Client: A tyrosine sits among the helices of this site on the TerB family tellurite resistance protein from Bacilli, and an 88-residue minibinder lies against it.

The target is: MKKLTTEQSFEYYLSSLCMLGMHTINLSDEEIEYEIFEELAIDYPAALSPYTRELLVDNDIIDRELSLLSKQLQTKLFELDGGILWKVKALRTTPEWKEVLRLSDEIKGLIHQQWTDEELDYLLGK

The starting binder is: MSRKEIMREAQEVIKRGIEAARKHYVFAGQVPPNKEVVEALVTFFYLYGELRKAFKAVDNDNEKLEELLEQLEETLQEIEDILEEQEN

A model of the two together, with the target as the first chain:
């Protein structure tokens, strides 16, 4: 059985966060359907799972505060998943989605405060 | 296999993996009792993401796609084997 490396786990975590943000509102309907409601819908439970978060904390890539914010993001996505707001129009217009997008941006902002772009490239195995 | 056939197979495989993930609370963000299943599911969904990236890339050949599909299928089989043991 093959396990992800720490680099792969971080790539998965960070790429999933990068799918979400205030920029998402400006994507086309087709892009939002594909990137959020098809791709991210599959990825977020694993990419933001306790397993991924604990691994990243144990390797000092994120701290406990970032881990808690990431858990909050996963929870908010789970609360929306499959519900009446799980659609493009709601993503663009509702306060529930605005908070999800804002929280993703907050987490990414904290990551970029902790690591320079060069350090991030190293942690991603680039 | 053709690129189209590889993606059709991958779509069938991901459907089965999503079903398994729902049983083991990955979508809920809780840690299930079986850590081995959670690790394998995380690997599985990551590999699917890699396969989708490779499918979009202009310069990837079918060999890379076939390797990722094989890894995806193997990981799913491991998950299903573990789940079957747990039910016994």
């Amino acid at each position: 059985m093959k396990k992800l490396t720490t680099e792969q786990s971080f790539e998965y975590y960070l790429s999933s966060l990068c799918m979400l943000g205030m920029h998402t509102i400006n994507l086309s309907d087709e892009e939002i359907e594909y990137e959020i409601f098809e791709e991210l819908a599959i990825d977020y439970p694993a990419a933001l799972s306790p397993y991924t978060r604990e691994l990243l904390v144990d390797n000092d890539i994120i701290d406990r505060e970032l881990s808690l914010l990431s858990k909050q993001l996963q929870t908010k996505l789970f609360e929306l998943d499959g519900g009446i707001l799980w659609k493009v129009k709601a993503l663009r217009t509702t306060p529930e989605w605005k908070e999800v997008l804002r929280l993703s941006d907050e987490i990414k902002g904290l990551i970029h405060q902790q690591w320079t772009d060069e350090e991030l490239d190293y942690l991603l195995g680039k | 296999m053709s690129r189209k056939e590889i993606m059709r197979e991958a779509q069938e495989v991901i459907k089965r993996g999503i079903e398994a993930a729902r049983k083991h609370y990955v979508f809920a963000g809780q840690v299930p009792p079986n850590k081995e299943v959670v690790e394998a599911l995380v690997t599985f969904f990551y590999l699917y993401g890699e396969l989708r990236k490779a499918f979009k890339a202009v310069d990837n050949d079918n060999e890379k796609l076939e390797e990722l599909l094989e890894q995806l299928e193997e990981t799913l089989q491991e998950i299903e084997d573990i789940l079957e043991e747990q039910e016994n």

How do they meet?

Consultant: That tyrosine is target Y12. The binder's second helix supplies most of the contacts, touching both nonpolar side chains and charged ones such as target K3, E11 and E39. Every structure and binding effect here is computed rather than measured. Each mutant is built on, and compared with, the incumbent, the best design so far.

Client: Binder E78, in helix 3, rests against target M1. How does binding shift, if at all, with E78K?

Consultant: It isn't predicted to shift appreciably, so the starting design stays. Lysine still touches target M1, and a backbone hydrogen bond appears between binder F27 and target Q74. Charge seems to matter little here.

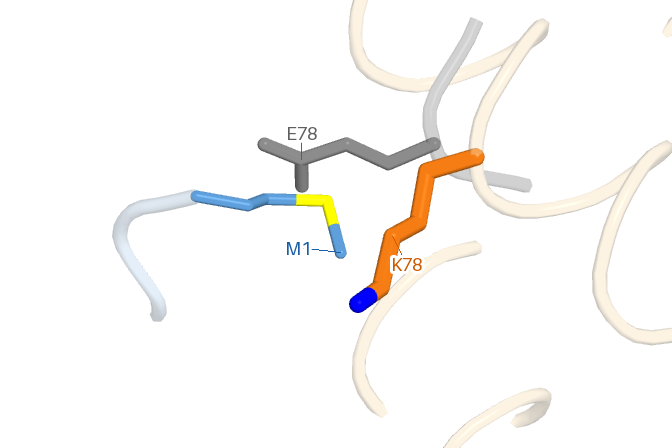
E78K beside target M1, with the old side chain gray, the new one orange and target residues blue. Each close-up shows one of several predicted models, with close polar atoms joined by dashes; the text goes by what most predictions agree on, which may be fewer bonds.

Client: Binder E39, in helix 2, forms a salt bridge with target K3 and leans on target Y51. Does E39D hurt binding?

Consultant: Yes, badly, in the prediction. The mutant has no reliable placement on the target. Aspartate keeps the charge but is one carbon shorter, so reach may be what matters.

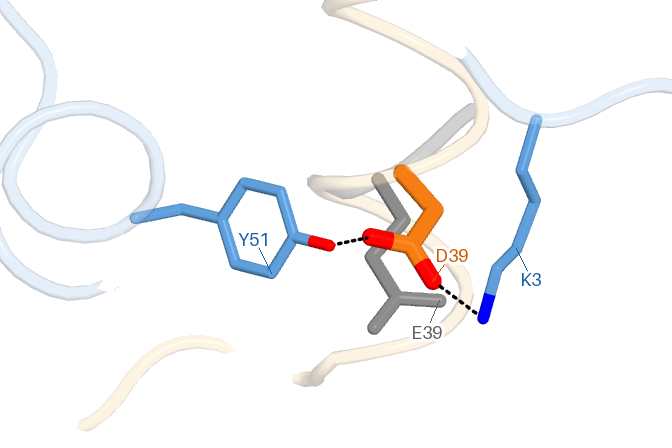
E39D with target K3 and Y51.

Client: Binder I18, in helix 1, touches target I42. Would you label I18A a gain, a loss or neutral?

Consultant: Neutral, as modelled, and it isn't kept. Alanine makes no lasting target contact, which suggests that this hydrophobic contact is dispensable.

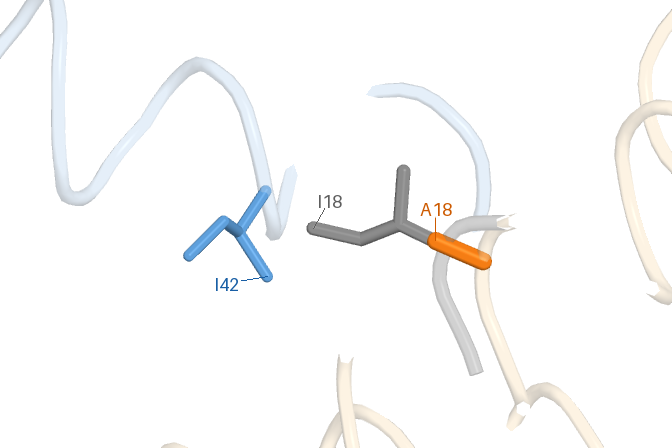
I18A with target I42.

Client: Binder E50, in helix 2, sits near another negative charge, target E11. Would E50N make binding worse or better?

Consultant: Neither, by the prediction, so the glutamate stays. Asparagine removes the like-charge pairing but finds no steady partner. Any repulsion is probably mild.

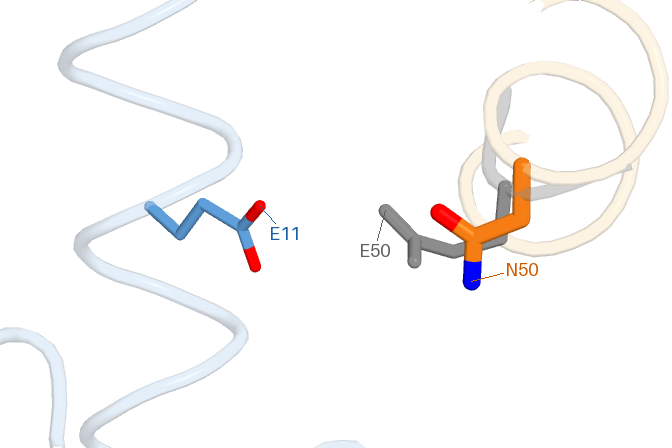
E50N with target E11.

Client: Binder V42, in helix 2, nestles among target Y12, A46 and Y51. True or false: V42Y would cost some binding.

Consultant: True, much of the predicted binding is lost. No dependable complex emerges, plausibly because a space that suits valine cannot hold an aromatic ring.

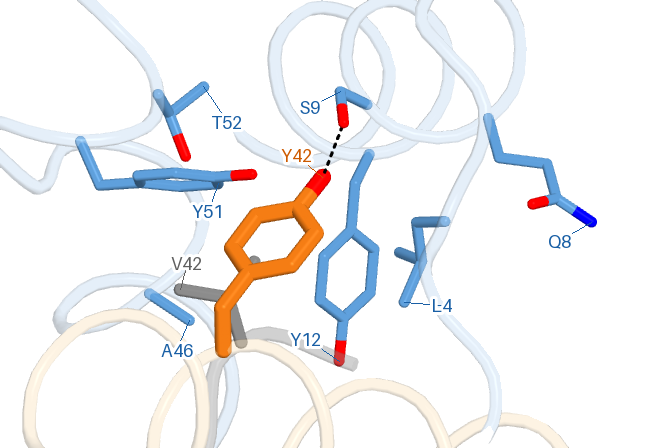
V42Y with target residues including Y12, A46 and Y51.

Client: Binder Y46, also in helix 2, lies against target L4, Q8 and Y12 and hydrogen-bonds to target E11. Were the binder to carry Y46L, how would it fare?

Consultant: Likely far worse than the incumbent. Its modelled position becomes uncertain. Leucine is hydrophobic, but presumably cannot stand in for the broad ring and its hydroxyl.

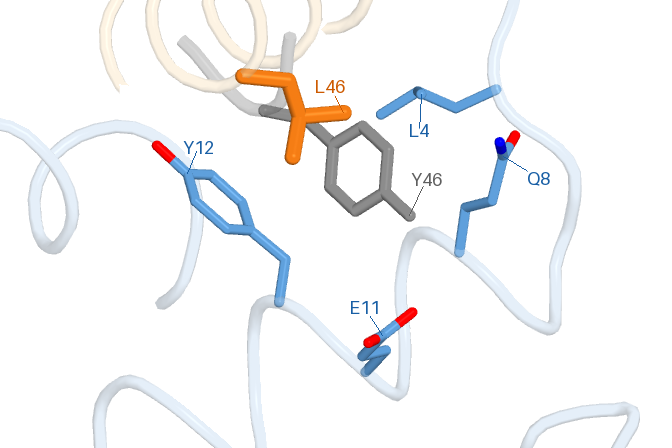
Y46L with target L4, Q8, E11 and Y12.

Client: Binder T43, in helix 2, contacts target L4. Can you tell me how binding shifts with T43V?

Consultant: Predicted binding stays about level, and threonine remains. Valine touches target K3 and L4, while binder V42 loses contact with target Y12. The two side chains share a shape, so the hydroxyl appears unnecessary.

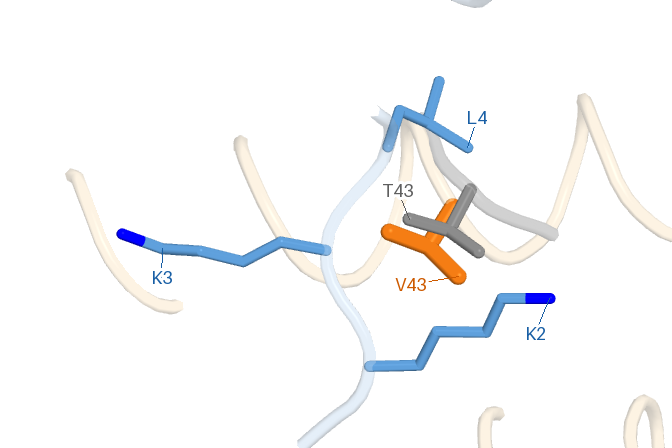
T43V with target K2, K3 and L4.

Client: Back to binder Y46, with its packing and its hydrogen bond to target E11. Does Y46N hurt?

Consultant: Yes, it is expected to hurt binding severely. No convincing arrangement is found. Asparagine can form hydrogen bonds, but is probably too short to reach the same partner or cover the same surface.

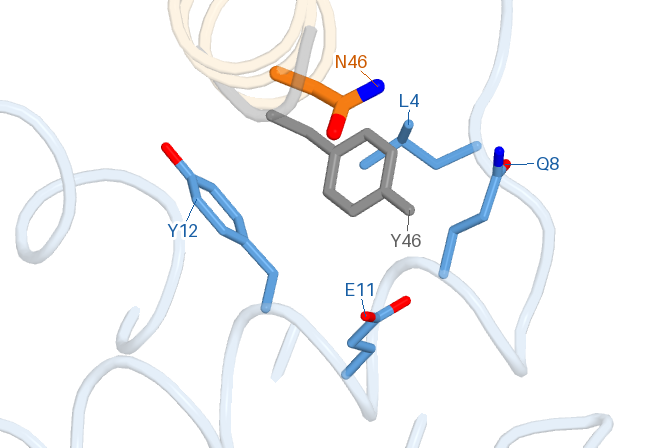
Y46N with target L4, Q8, E11 and Y12.

Client: I18K puts a charge where the binder's isoleucine meets target I42. Gain, loss or neutral?

Consultant: A predicted gain, and this mutant becomes the incumbent. Lysine only grazes target I42, and the salt bridge from binder E39 to target K3 disappears, so the contacts don't explain the gain. Positive charge might suit the acidic surface around target E39 and D43.

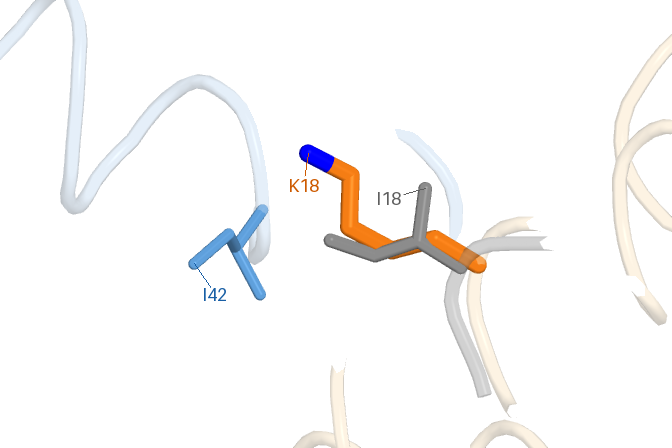
I18K with target I42.

Client: Binder F45, in helix 2, covers target I42 and A46. Hypothetically, is F45M worse or better?

Consultant: Much worse, as computed. Methionine keeps only target A46. Binder T43 leaves target L4 and binder K56 loses its salt bridge to target E39, although the bridge to target K3 returns. A flexible chain probably fills this patch less well than a rigid ring.

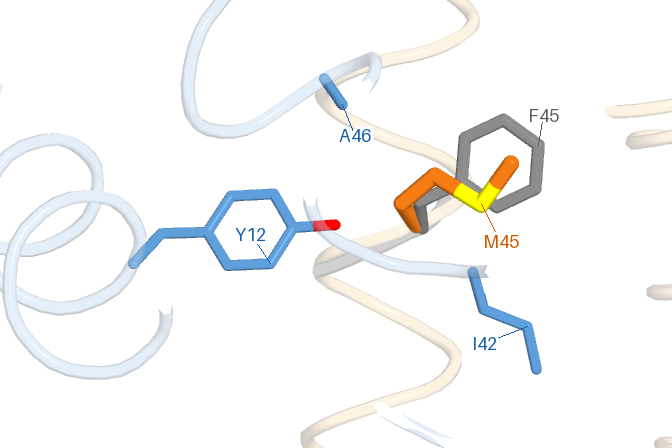
F45M with target Y12, I42 and A46.

Client: Binder K56, in helix 2, lies against target Y34, hydrogen-bonds to it and pairs with target E39. True or false: K56N costs binding.

Consultant: True, and the predicted loss is large. Asparagine merely brushes target Y34, and binder F27 loses its packing. New contacts, including binder Y25 with target P45 and binder R52 with target Y34, don't compensate. Lysine's length and charge may help seat the whole binder.

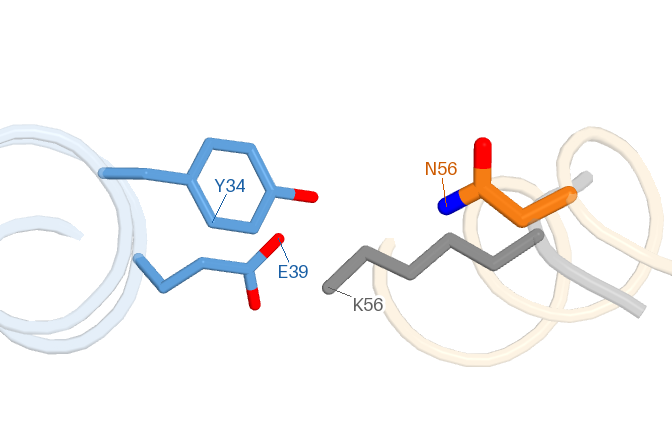
K56N with target Y34 and E39.

Client: Binder F27, in helix 1, sits on target P45, A46 and S49, with a backbone hydrogen bond to target Q74. How would F27V fare against the incumbent?

Consultant: Likely far worse. In the model, valine gives up those contacts and touches target F78 instead, while the bridge to target K3 returns. The smaller side chain apparently cannot span the original patch.

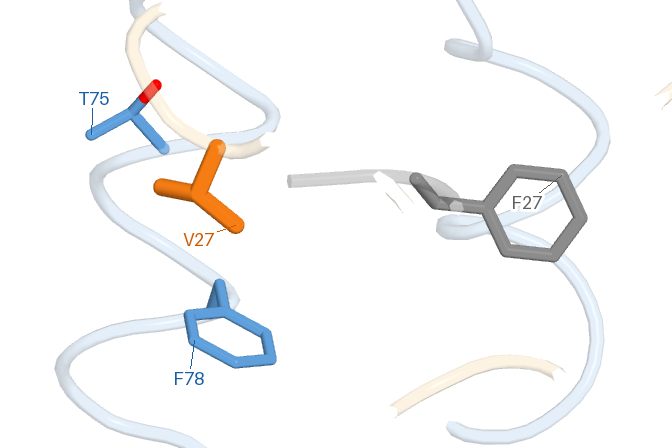
F27V with target T75 and F78, the old binder laid onto the new pose.

Client: Y46A removes the binder ring that meets target L4, Q8 and Y12. Which way does binding shift, if at all?

Consultant: Sharply downward, in the prediction, with no trustworthy placement. Together with leucine and asparagine, this suggests a need for tyrosine's size and shape, though none of these replacements separates the ring's role from the hydroxyl's.

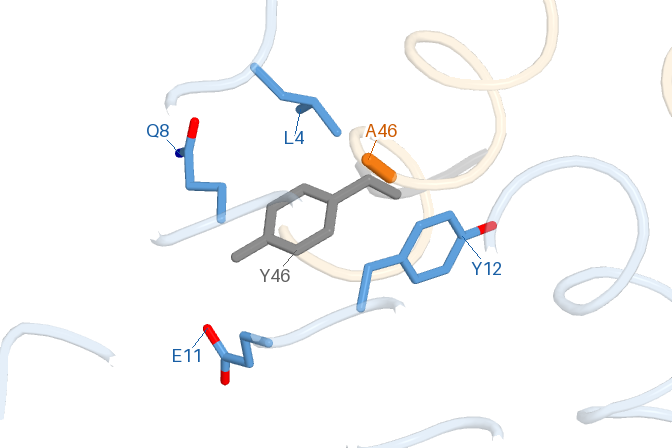
Y46A with target L4, Q8, E11 and Y12.

Client: Binder R52, in helix 2, lies along target E39 and forms salt bridges with it and target D43. Does R52Y hurt binding?

Consultant: Yes, predicted binding falls steeply. Tyrosine touches target Y34 and E39 but cannot form salt bridges. Binder K56 also loses its bridge and binder F27 leaves target S49, although the bridge to target K3 reappears. These target acids seem to need a positive partner.

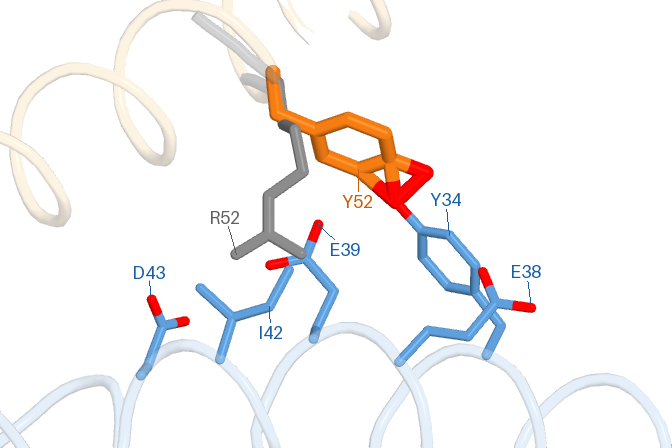
R52Y with target Y34, E38, E39, I42 and D43.

Client: Binder G49, in helix 2, has no consistent target contact. How would you label G49R: gain, loss or neutral?

Consultant: A computed gain, so it joins I18K in the incumbent. Arginine forms a salt bridge with target E11, lies against target Y12 and D43, and hydrogen-bonds to target S15. It probably fills space that glycine leaves empty, and may also steady the helix.

Other contacts rearrange. Binder K35 pairs with target E54, and binder E39 regains target K3 and hydrogen-bonds to target Y51. Meanwhile, target E11 loses its bonds to binder Y46 and K53, and binder K56 loses its bridge to target E39.

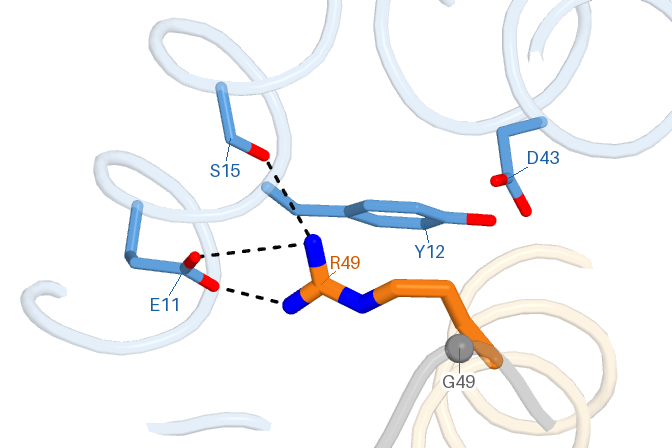
G49R with target E11, Y12, S15 and D43.

Client: So binder E39 now holds target K3 and Y51 through both packing and polar bonds. Would E39F make binding worse or better?

Consultant: Worse, as predicted, so the incumbent stands. Phenylalanine touches both residues but makes neither the salt bridge nor the hydrogen bond. Considering aspartate too, the position seems to favor glutamate's combination of reach and polarity.

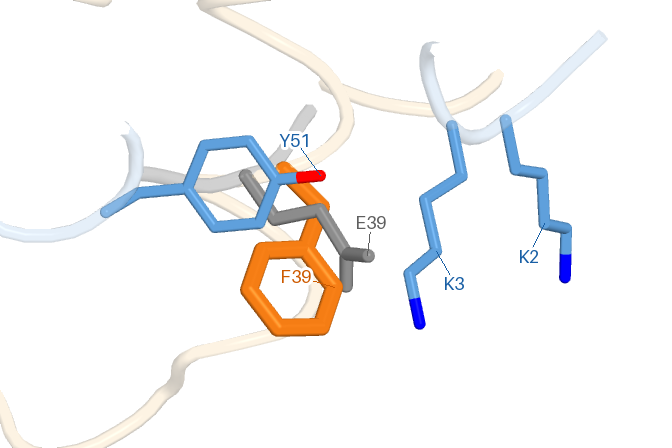
E39F with target K2, K3 and Y51.

Client: Which design comes out best overall?

Consultant: I18K+G49R. Its predicted binding is far better than the starting design's, and its interface is modelled with confidence.

Its sequence is: MSRKEIMREAQEVIKRGKEAARKHYVFAGQVPPNKEVVEALVTFFYLYRELRKAFKAVDNDNEKLEELLEQLEETLQEIEDILEEQEN

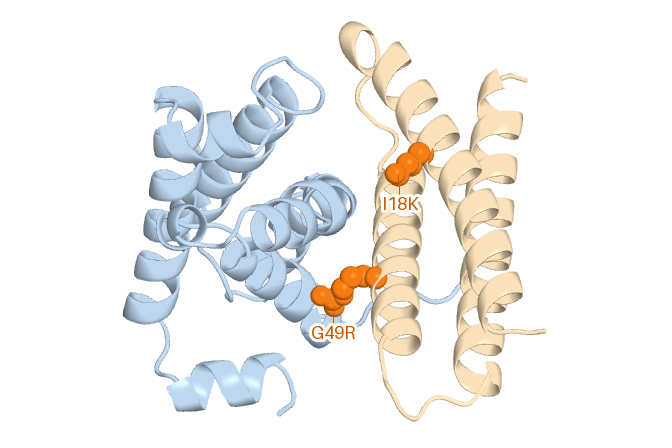
The whole final complex, with the target pale blue, the binder pale orange and the changed side chains, K18 and R49, as orange spheres.

Client: What does this target want from a binder?

Consultant: The predictions favor a closely fitted nonpolar core on helix 2: a compact V42 against target A46 and Y51, an aromatic F45 over target I42 and A46, and Y46 against target L4, Q8 and Y12. They also favor keeping the ring of binder F27, although it has no steady contact in the final complex.

Around that core, they favor long, charged side chains. Binder R49 reaches target E11 and S15, binder R52 pairs with target E39 and D43, binder K56 meets target Y34, and binder E39 holds target K3 and Y51. Lysine is preferred at binder position 18 for less clear reasons, while binder positions 43, 50 and 78 tolerate the replacements tried.

The changes to avoid, on these predictions, are removing the aromatic rings, crowding binder position 42, and shortening or neutralizing the charged side chains at binder positions 39, 52 and 56.